# A nanobody against a Bacteroidota toxin, edit by edit

The starting design was a 124-residue nanobody modelled against a largely helical face of a toxin from Bacteroidota. Every structure described here, and every gain, loss or lack of effect, was computed rather than measured.

Target sequence: MPTRHEVQRFLDDFFVKYRIFDILFIERKNPKNAETLLRLEISTAKRRQIIEAISTDDYVEGPLADTLYQCGDMWFFGRNYHNHELYIKISMGRVNSNVLCISFHEAERTMEYPFKKSL

Starting nanobody: EVQLVESGGGLVKPGGSLRLSCAASGFTVSSYVMAWFRQAPGKEREFVSAILTSGEALYADSVKGRFTISRDNAKNSLYLQMNSLRAEDTAVYYCAAYRTDGIRRSGLDDDDYWGQGTLVTVSS

A model of the two together, with the target as the first chain:
Amino acid sequence: MPTRHEVQRFLDDFFVKYRIFDILFIERKNPKNAETLLRLEISTAKRRQIIEAISTDDYVEGPLADTLYQCGDMWFFGRNYHNHELYIKISMGRVNSNVLCISFHEAERTMEYPFKKSL
Amino acid sequence: EVQLVESGGGLVKPGGSLRLSCAASGFTVSSYVMAWFRQAPGKEREFVSAILTSGEALYADSVKGRFTISRDNAKNSLYLQMNSLRAEDTAVYYCAAYRTDGIRRSGLDDDDYWGQGTLVTVSS
């Protein structure tokens, strides 16, 4: 499992690359991503805002290799939106190209957040 | 105290080469996303190149294949090797470091660390 500092370095890299090459939202055969956007009334702009707000506290799991898209390691985060817990899977993508959002849908089970502090 | 000091700018003929340097102090360059931006007269500051904490290098389309970003951890320095220079490369070049202690959503901005710039003029 990465340290909080290593997750922060990934996010720093991810957001700089996001700014330069933009983010690509992967269309999946499983319609979970699209259904979540419709059900929760999440616009394209709001989806970007939710992703842009990800911090190390939101880390769930990763990095995990994904050779299917040849897009580098997958990193998994959770974000709360109007009392719905969102499962978000992102990747650096290919060299000198878009970063990727592979999953953006409601979590199907309780997620654990190793770096989120209890009060 | 964080400081970034650029050097290596100057006058060069089209087709020539220059190597820009950025000496960093107050932080370790390998722990930060480091970048080069440039600003020509009358234009907005534009992205040139970045090197991620992972070591991945990013380039604007306009410089891809001609410019190479690198860092030297022992010298705590960032470099930009500029080959096949063109008149449109004329600009003040800035070294930058992505600040990790604030909200960063879209990359580099005024709150990040910036050098004072070094002038590159490409002219006959």
């Amino acid at each position: 499992m990465p340290t909080r500092h290593e997750v922060q370095r990934f996010l720093d890299d991810f957001f700089v690359k996001y700014r330069i090459f933009d983010i690509l939202f992967i269309e999946r055969k499983n319609p979970k991503n699209a259904e979540t956007l419709l059900r929760l009334e999440i616009s394209t702009a709001k989806r970007r805002q939710i992703i842009e707000a990800i911090s190390t506290d939101d880390y769930v799991e990763g990095p995990l290799a994904d050779t299917l898209y040849q897009c580098g390691d997958m990193w998994f985060f959770g974000r709360n939106y109007h009392n719905h817990e969102l499962y978000i899977k992102i990747s650096m993508g290919r060299v000198n190209s878009n970063v990727l959002c592979i999953s953006f849908h409601e979590a199907e089970r309780t997620m654990e957040y190793p770096f989120k502090k209890s009060l | 105290e964080v400081q970034l000091v650029e050097s290596g700018g100057g006058l060069v003929k089209p087709g020539g080469s220059l190597r820009l340097s950025c000496a960093a102090s107050g932080f370790t360059v390998s722990s930060y996303v480091m970048a080069w931006f440039r600003q020509a007269p009358g234009k907005e500051r534009e992205f040139v190149s970045a090197i991620l904490t992972s070591g991945e290098a990013l380039y604007a389309d306009s410089v891809k294949g001609r410019f190479t970003i690198s860092r030297d951890n022992a010298k705590n320095s960032l470099y930009l090797q500029m080959n096949s220079l063109r008149a449109e490369d004329t600009a003040v070049y800035y070294c930058a470091a992505y600040r990790t202690d604030g909200i960063r959503r879209s990359g580099l901005d005024d709150d990040d660390y910036w050098g004072q710039g070094t002038l590159v003029t490409v002219s006959s």

Numbering runs sequentially along each chain, without an antibody scheme. CDR2 supplied much of the interface: L52 lay against target D13 and V16, T53 and S54 hydrogen-bonded to D13, and E56 formed a salt bridge with K17. Binder L58 rested on target K17 and F21, while the backbone of Y59 bonded to N96 in a target loop.

Elsewhere, V33 in CDR1 met target V16, and framework F47 met target I20. In CDR3, Y98 covered target D12 and V16, R105 lay against E52, and S106 against R19.

## 1. R104S+R105I+S106Y

In the parent's CDR3, R104 grazed target F15, R105 contacted E52 and S106 contacted R19. Replacing all three was expected to reduce affinity sharply. Y106 lay against target E52 and hydrogen-bonded to its backbone, but S104 and I105 found no lasting partner. Removing two arginines near an acidic residue may have cost more than the tyrosine returned, though the edits were not separated.

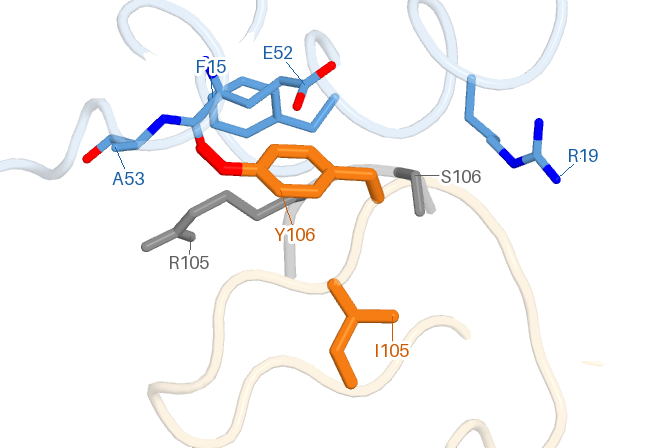
S106Y and R105I near target F15, R19 and E52, with old side chains gray, new ones orange and target residues blue. Throughout, dashed lines are the polar contacts of just the one model drawn; the description keeps to bonds found in a majority of the models.

## 2. T53R+A57Y+R105D

Binder T53 held target D13 through backbone and side-chain hydrogen bonds, A57 brushed N96, and R105 leaned on E52. This variant was predicted to bind far worse. R53 reached target R9 and gained a salt bridge to D12, and binder S54 added a bond to D13, but the threonine's side-chain bond was gone. D105 lost contact with target E52, plausibly through repulsion between carboxylates. Either loss could have contributed.

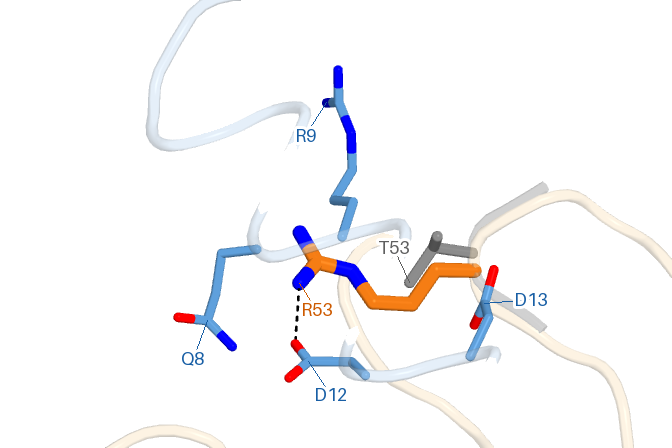
T53R beside target R9, D12 and D13.

## 3. S54H+L58R+Y98K

The backbone of binder S54 bonded to target D13, while L58 covered K17 and F21, and Y98 covered D12 and V16. By the score, the combination was far inferior to the parent. It could not be placed reliably on the target, so its contacts were unknown. One possible liability was R58, which put a positive charge where leucine had fitted against a lysine and an aromatic ring.

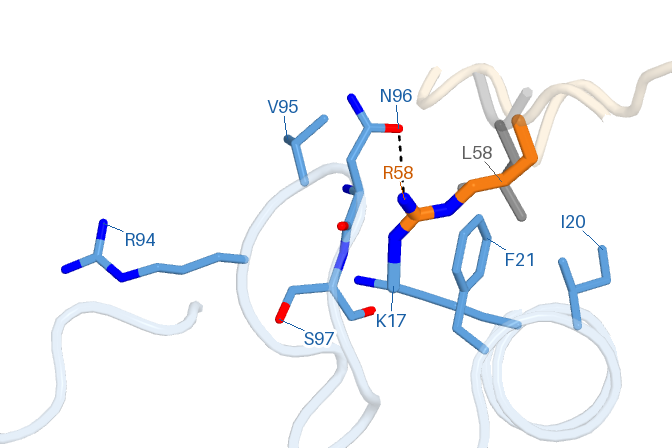
L58R with target K17, I20, F21 and the loop from R94 to S97.

## 4. L52H+E56Q+S106Y

These edits replaced the leucine over target D13 and V16, the glutamate paired with K17, and the serine against R19. A large reduction in affinity was expected, and the model gave no dependable binding geometry. Histidine is more polar than leucine and glutamine cannot form a salt bridge, so CDR2 may have lost both packing and charge pairing.

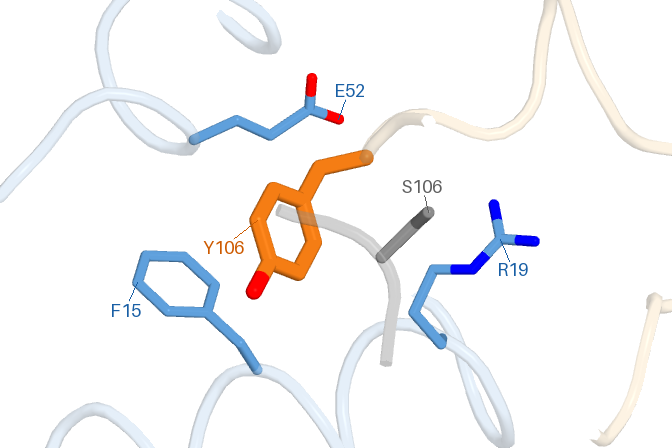
S106Y near target F15, R19 and E52.

## 5. E56V+L58W+S106E

Binder E56 and L58 both engaged target K17, with L58 also touching F21, while S106 sat against R19. The variant was predicted to bind much worse, and its position on the toxin was uncertain. Valine removed the charge that paired with K17, and tryptophan may have been too bulky for the leucine's place, but no single edit could be blamed.

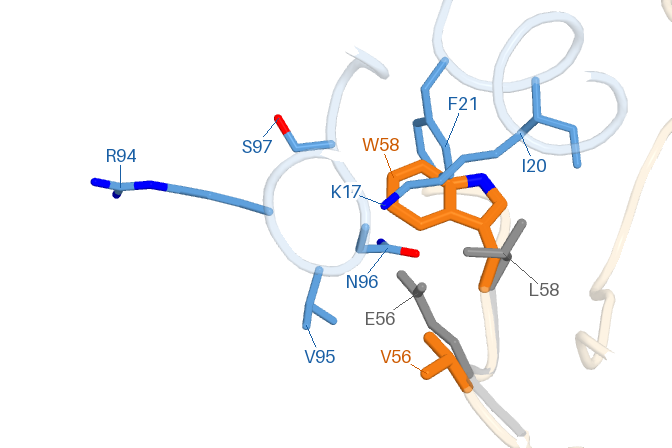
L58W and E56V laid onto the parent's pose, near target K17, I20, F21 and N96.

## 6. L52Y+S54Y

Both binder positions bordered target D13: L52 through side-chain packing that extended to V16, and S54 through its backbone. The double tyrosine was far inferior by the score. No reliable arrangement of the complex emerged, perhaps because two large rings crowded a turn that approached the target helix closely.

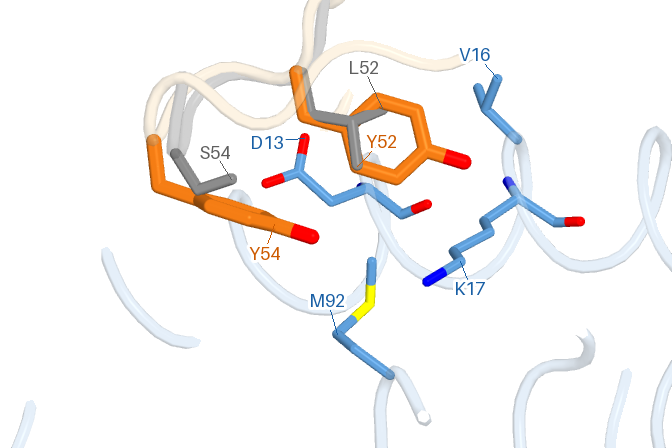
L52Y and S54Y superposed on the parent's pose beside target D13, V16, K17 and M92.

## 7. D109N

D109, in the binder's CDR3, had no persistent contact with the target. Exchanging it for asparagine was expected to enhance affinity, and this variant became the parent. N109 only brushed target R19, too little to explain the gain. Removing a negative charge while keeping nearly the same shape may have altered how the loop settled.

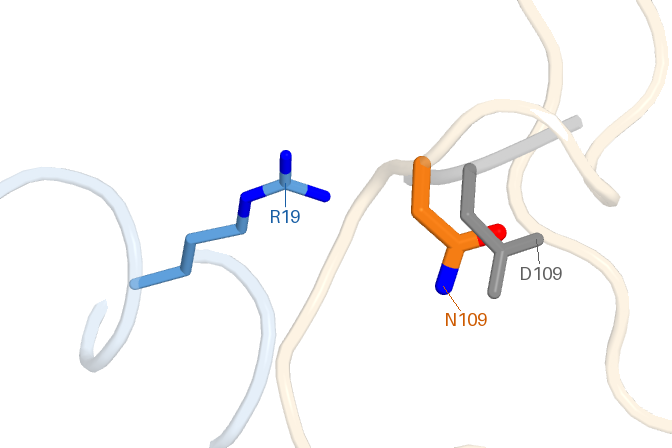
D109N beside target R19.

## 8. Y98H

The ring of binder Y98 lay across target D12 and V16. Histidine was predicted to bind about as well, and the parent kept its tyrosine. H98 held on to V16 but no longer packed against D12, which instead gained a hydrogen bond from binder T100. The lost packing and the new bond may have roughly cancelled.

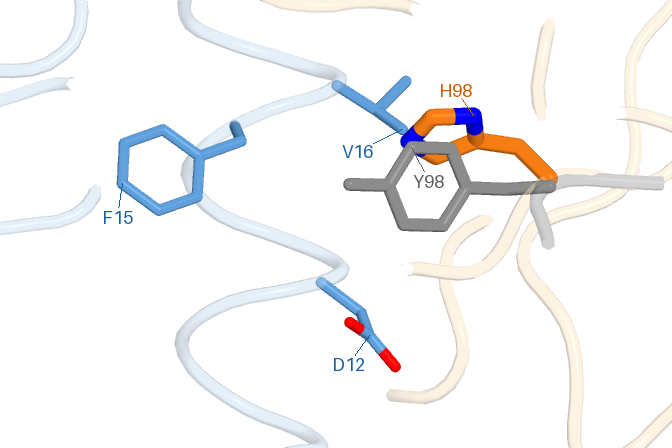
Y98H with target D12, F15 and V16.

## 9. V33Y

In this parent, V33 of CDR1 sat against target D13 and V16. Tyrosine here was expected to reduce affinity greatly. Yet Y33 looked well connected: it contacted D12, D13 and V16, and hydrogen-bonded to the backbone of both aspartates and the side chain of D13. Meanwhile, binder T53 lost its packing against D13, and Y98 its packing against D12. The large ring probably made its contacts at its neighbours' expense.

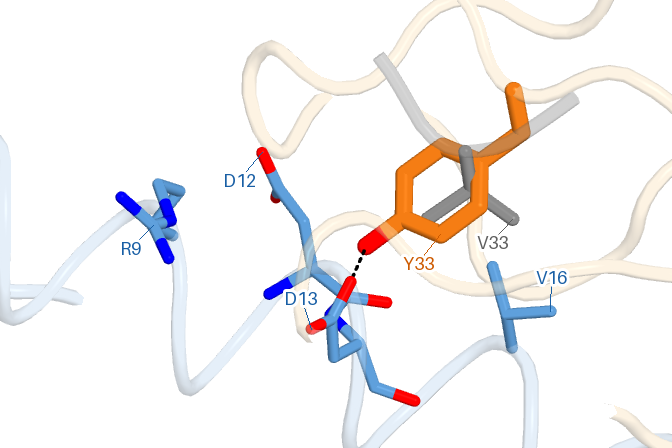
V33Y among target R9, D12, D13 and V16.

## 10. L52H

Binder L52, which rested on target D13 in the parent, was now edited alone. The histidine variant was far inferior by the score and had no trustworthy placement. This edit could thus have been enough to account for variant 4, although the parent differed. A flat, polar ring seemed a poor substitute for a branched aliphatic side chain.

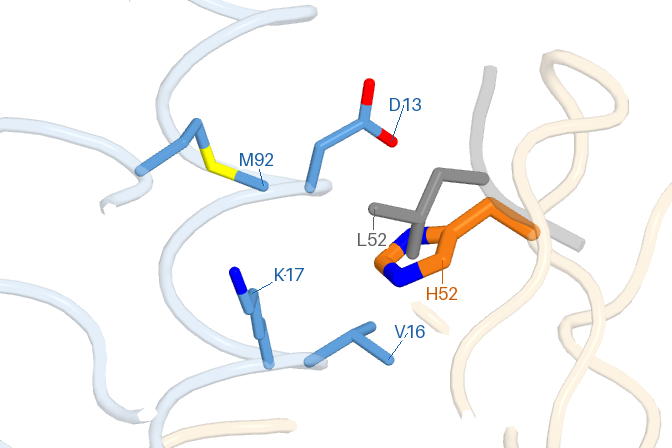
L52H near target D13, V16, K17 and M92.

## 11. L52R

Here the same leucine against target D13 became arginine. The nanobody was predicted to bind far worse, again without a well-defined complex. Pairing with the aspartate might look attractive, but target K17 and the nonpolar V16 were also close. Together with the histidine and tyrosine variants, this suggested that the site favored leucine's size and hydrophobicity.

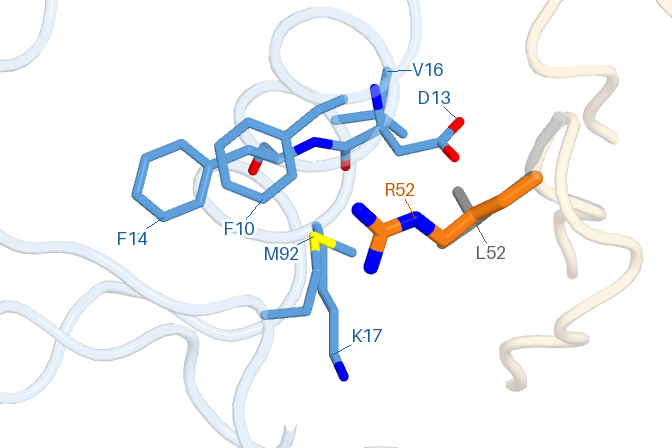
L52R laid onto the parent's pose, with target D13, V16, K17 and their neighbours.

## 12. S106K+D112L

Within CDR3, S106 now only skimmed target F15 and R19, and D112 had no stable partner on the toxin. The pair of edits was superior by the score, and both were carried forward. Neither K106 nor L112 made lasting target contact, and binder Y98 lost its packing against D12, so the contacts did not explain the result. Both edits made the binder's net charge more positive, which might have suited a face carrying D12, D13 and E52.

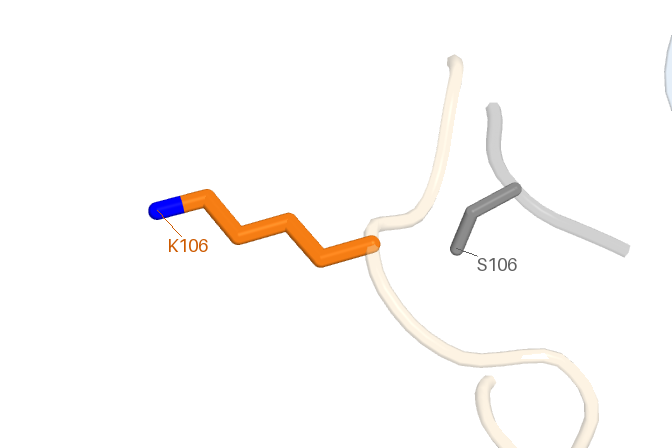
S106K, with the old binder laid onto the new pose and no target residue near enough to draw.

## 13. Y32R+V33I+A57T

Binder Y32 made no steady contact, V33 lay on target D13 and V16, and A57 grazed N96. This variant was predicted to bind better and became the parent. I33 extended its packing to D12, and binder I103 came to rest against D12 and V16. R32 still had no regular partner, and T57 only brushed N96. Isoleucine may have filled space that tyrosine had overfilled, though its share of the gain was not isolated.

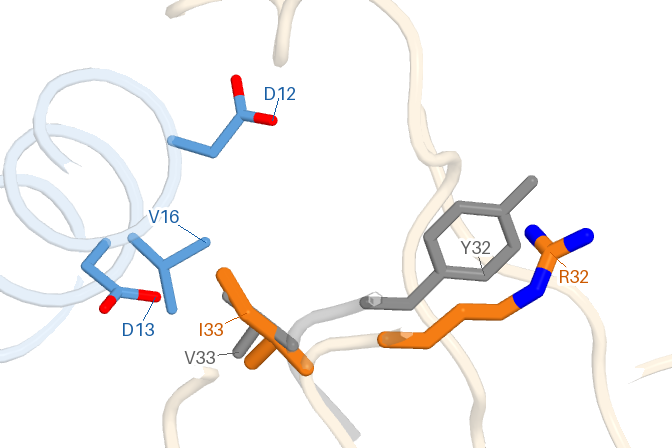
V33I and Y32R with target D12, D13 and V16.

## 14. I103V

This edit trimmed one carbon from binder I103, which lay against target D12 and V16. Expected affinity was essentially unchanged, and isoleucine stayed. V103 made no persistent contact, while the backbone of binder R105 gained a hydrogen bond to target R19. Either that bond compensated, or the packing at position 103 had contributed little.

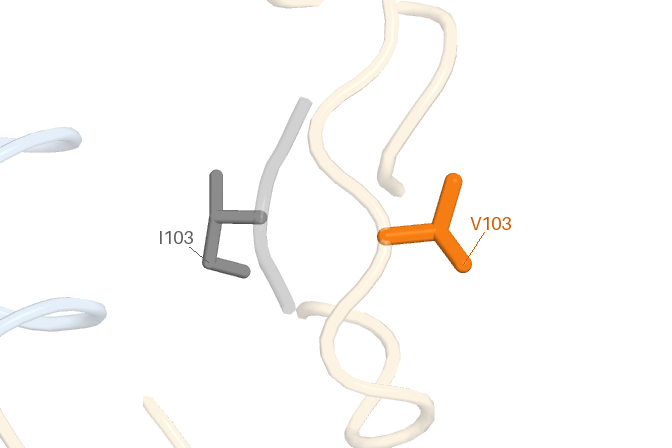
I103V, with the old binder superposed on the new pose and no target residue within drawing distance.

## 15. S54N+R105L

Binder S54 bonded through its backbone to target D13, and R105 both lay against E52 and formed a salt bridge with it. The variant was level with the parent by the score, so neither edit was kept. N54 preserved the backbone bond, and L105 spread over target F15, Y18, R19 and E52. Broader nonpolar packing may have offset the lost salt bridge.

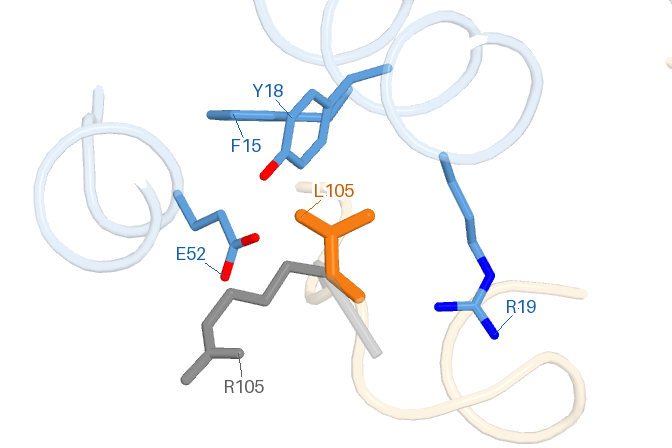
R105L among target F15, Y18, R19 and E52.

## The final design and what the target favors

The best design was variant 13, which carried Y32R+V33I+A57T+S106K+D109N+D112L relative to the start. It was predicted to bind far better than the starting nanobody, with a confidently modelled interface.

Final nanobody: EVQLVESGGGLVKPGGSLRLSCAASGFTVSSRIMAWFRQAPGKEREFVSAILTSGETLYADSVKGRFTISRDNAKNSLYLQMNSLRAEDTAVYYCAAYRTDGIRRKGLNDDLYWGQGTLVTVSS

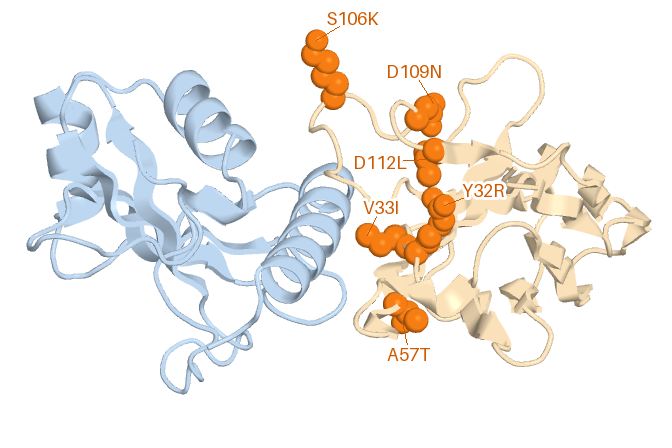
The whole final complex, with the target pale blue, the binder pale orange and side chains that differ from the start as orange spheres.

The predictions favored moderately sized aliphatic side chains against the target helix around D12, D13 and V16. Leucine at binder position 52 was the clearest preference, and valine or isoleucine suited position 33. Nearby, position 98 accepted tyrosine or histidine, and 103 isoleucine or valine.

The best design also kept binder T53 and the S54 backbone bonded to target D13, E56 paired with K17, L58 on K17 and F21, F47 on I20, and the Y59 backbone bonded to N96. None of these was edited alone, so their individual weight remained uncertain.

In CDR3, the final model held target R19 with the R104 backbone, L108 packing and a D111 salt bridge. Position 105 appeared to accept either an arginine paired with target E52 or a leucine packed beside it. The favored variants also shed the aspartates at 109 and 112, which had no target partner.

The predictions argued most directly against a ring or a charge at binder position 52 and a bulky aromatic at 33, even one that added hydrogen bonds. More tentatively, they favored avoiding an acid at 105 and preserving the threonine at 53, the carboxylate at 56 and the leucine at 58.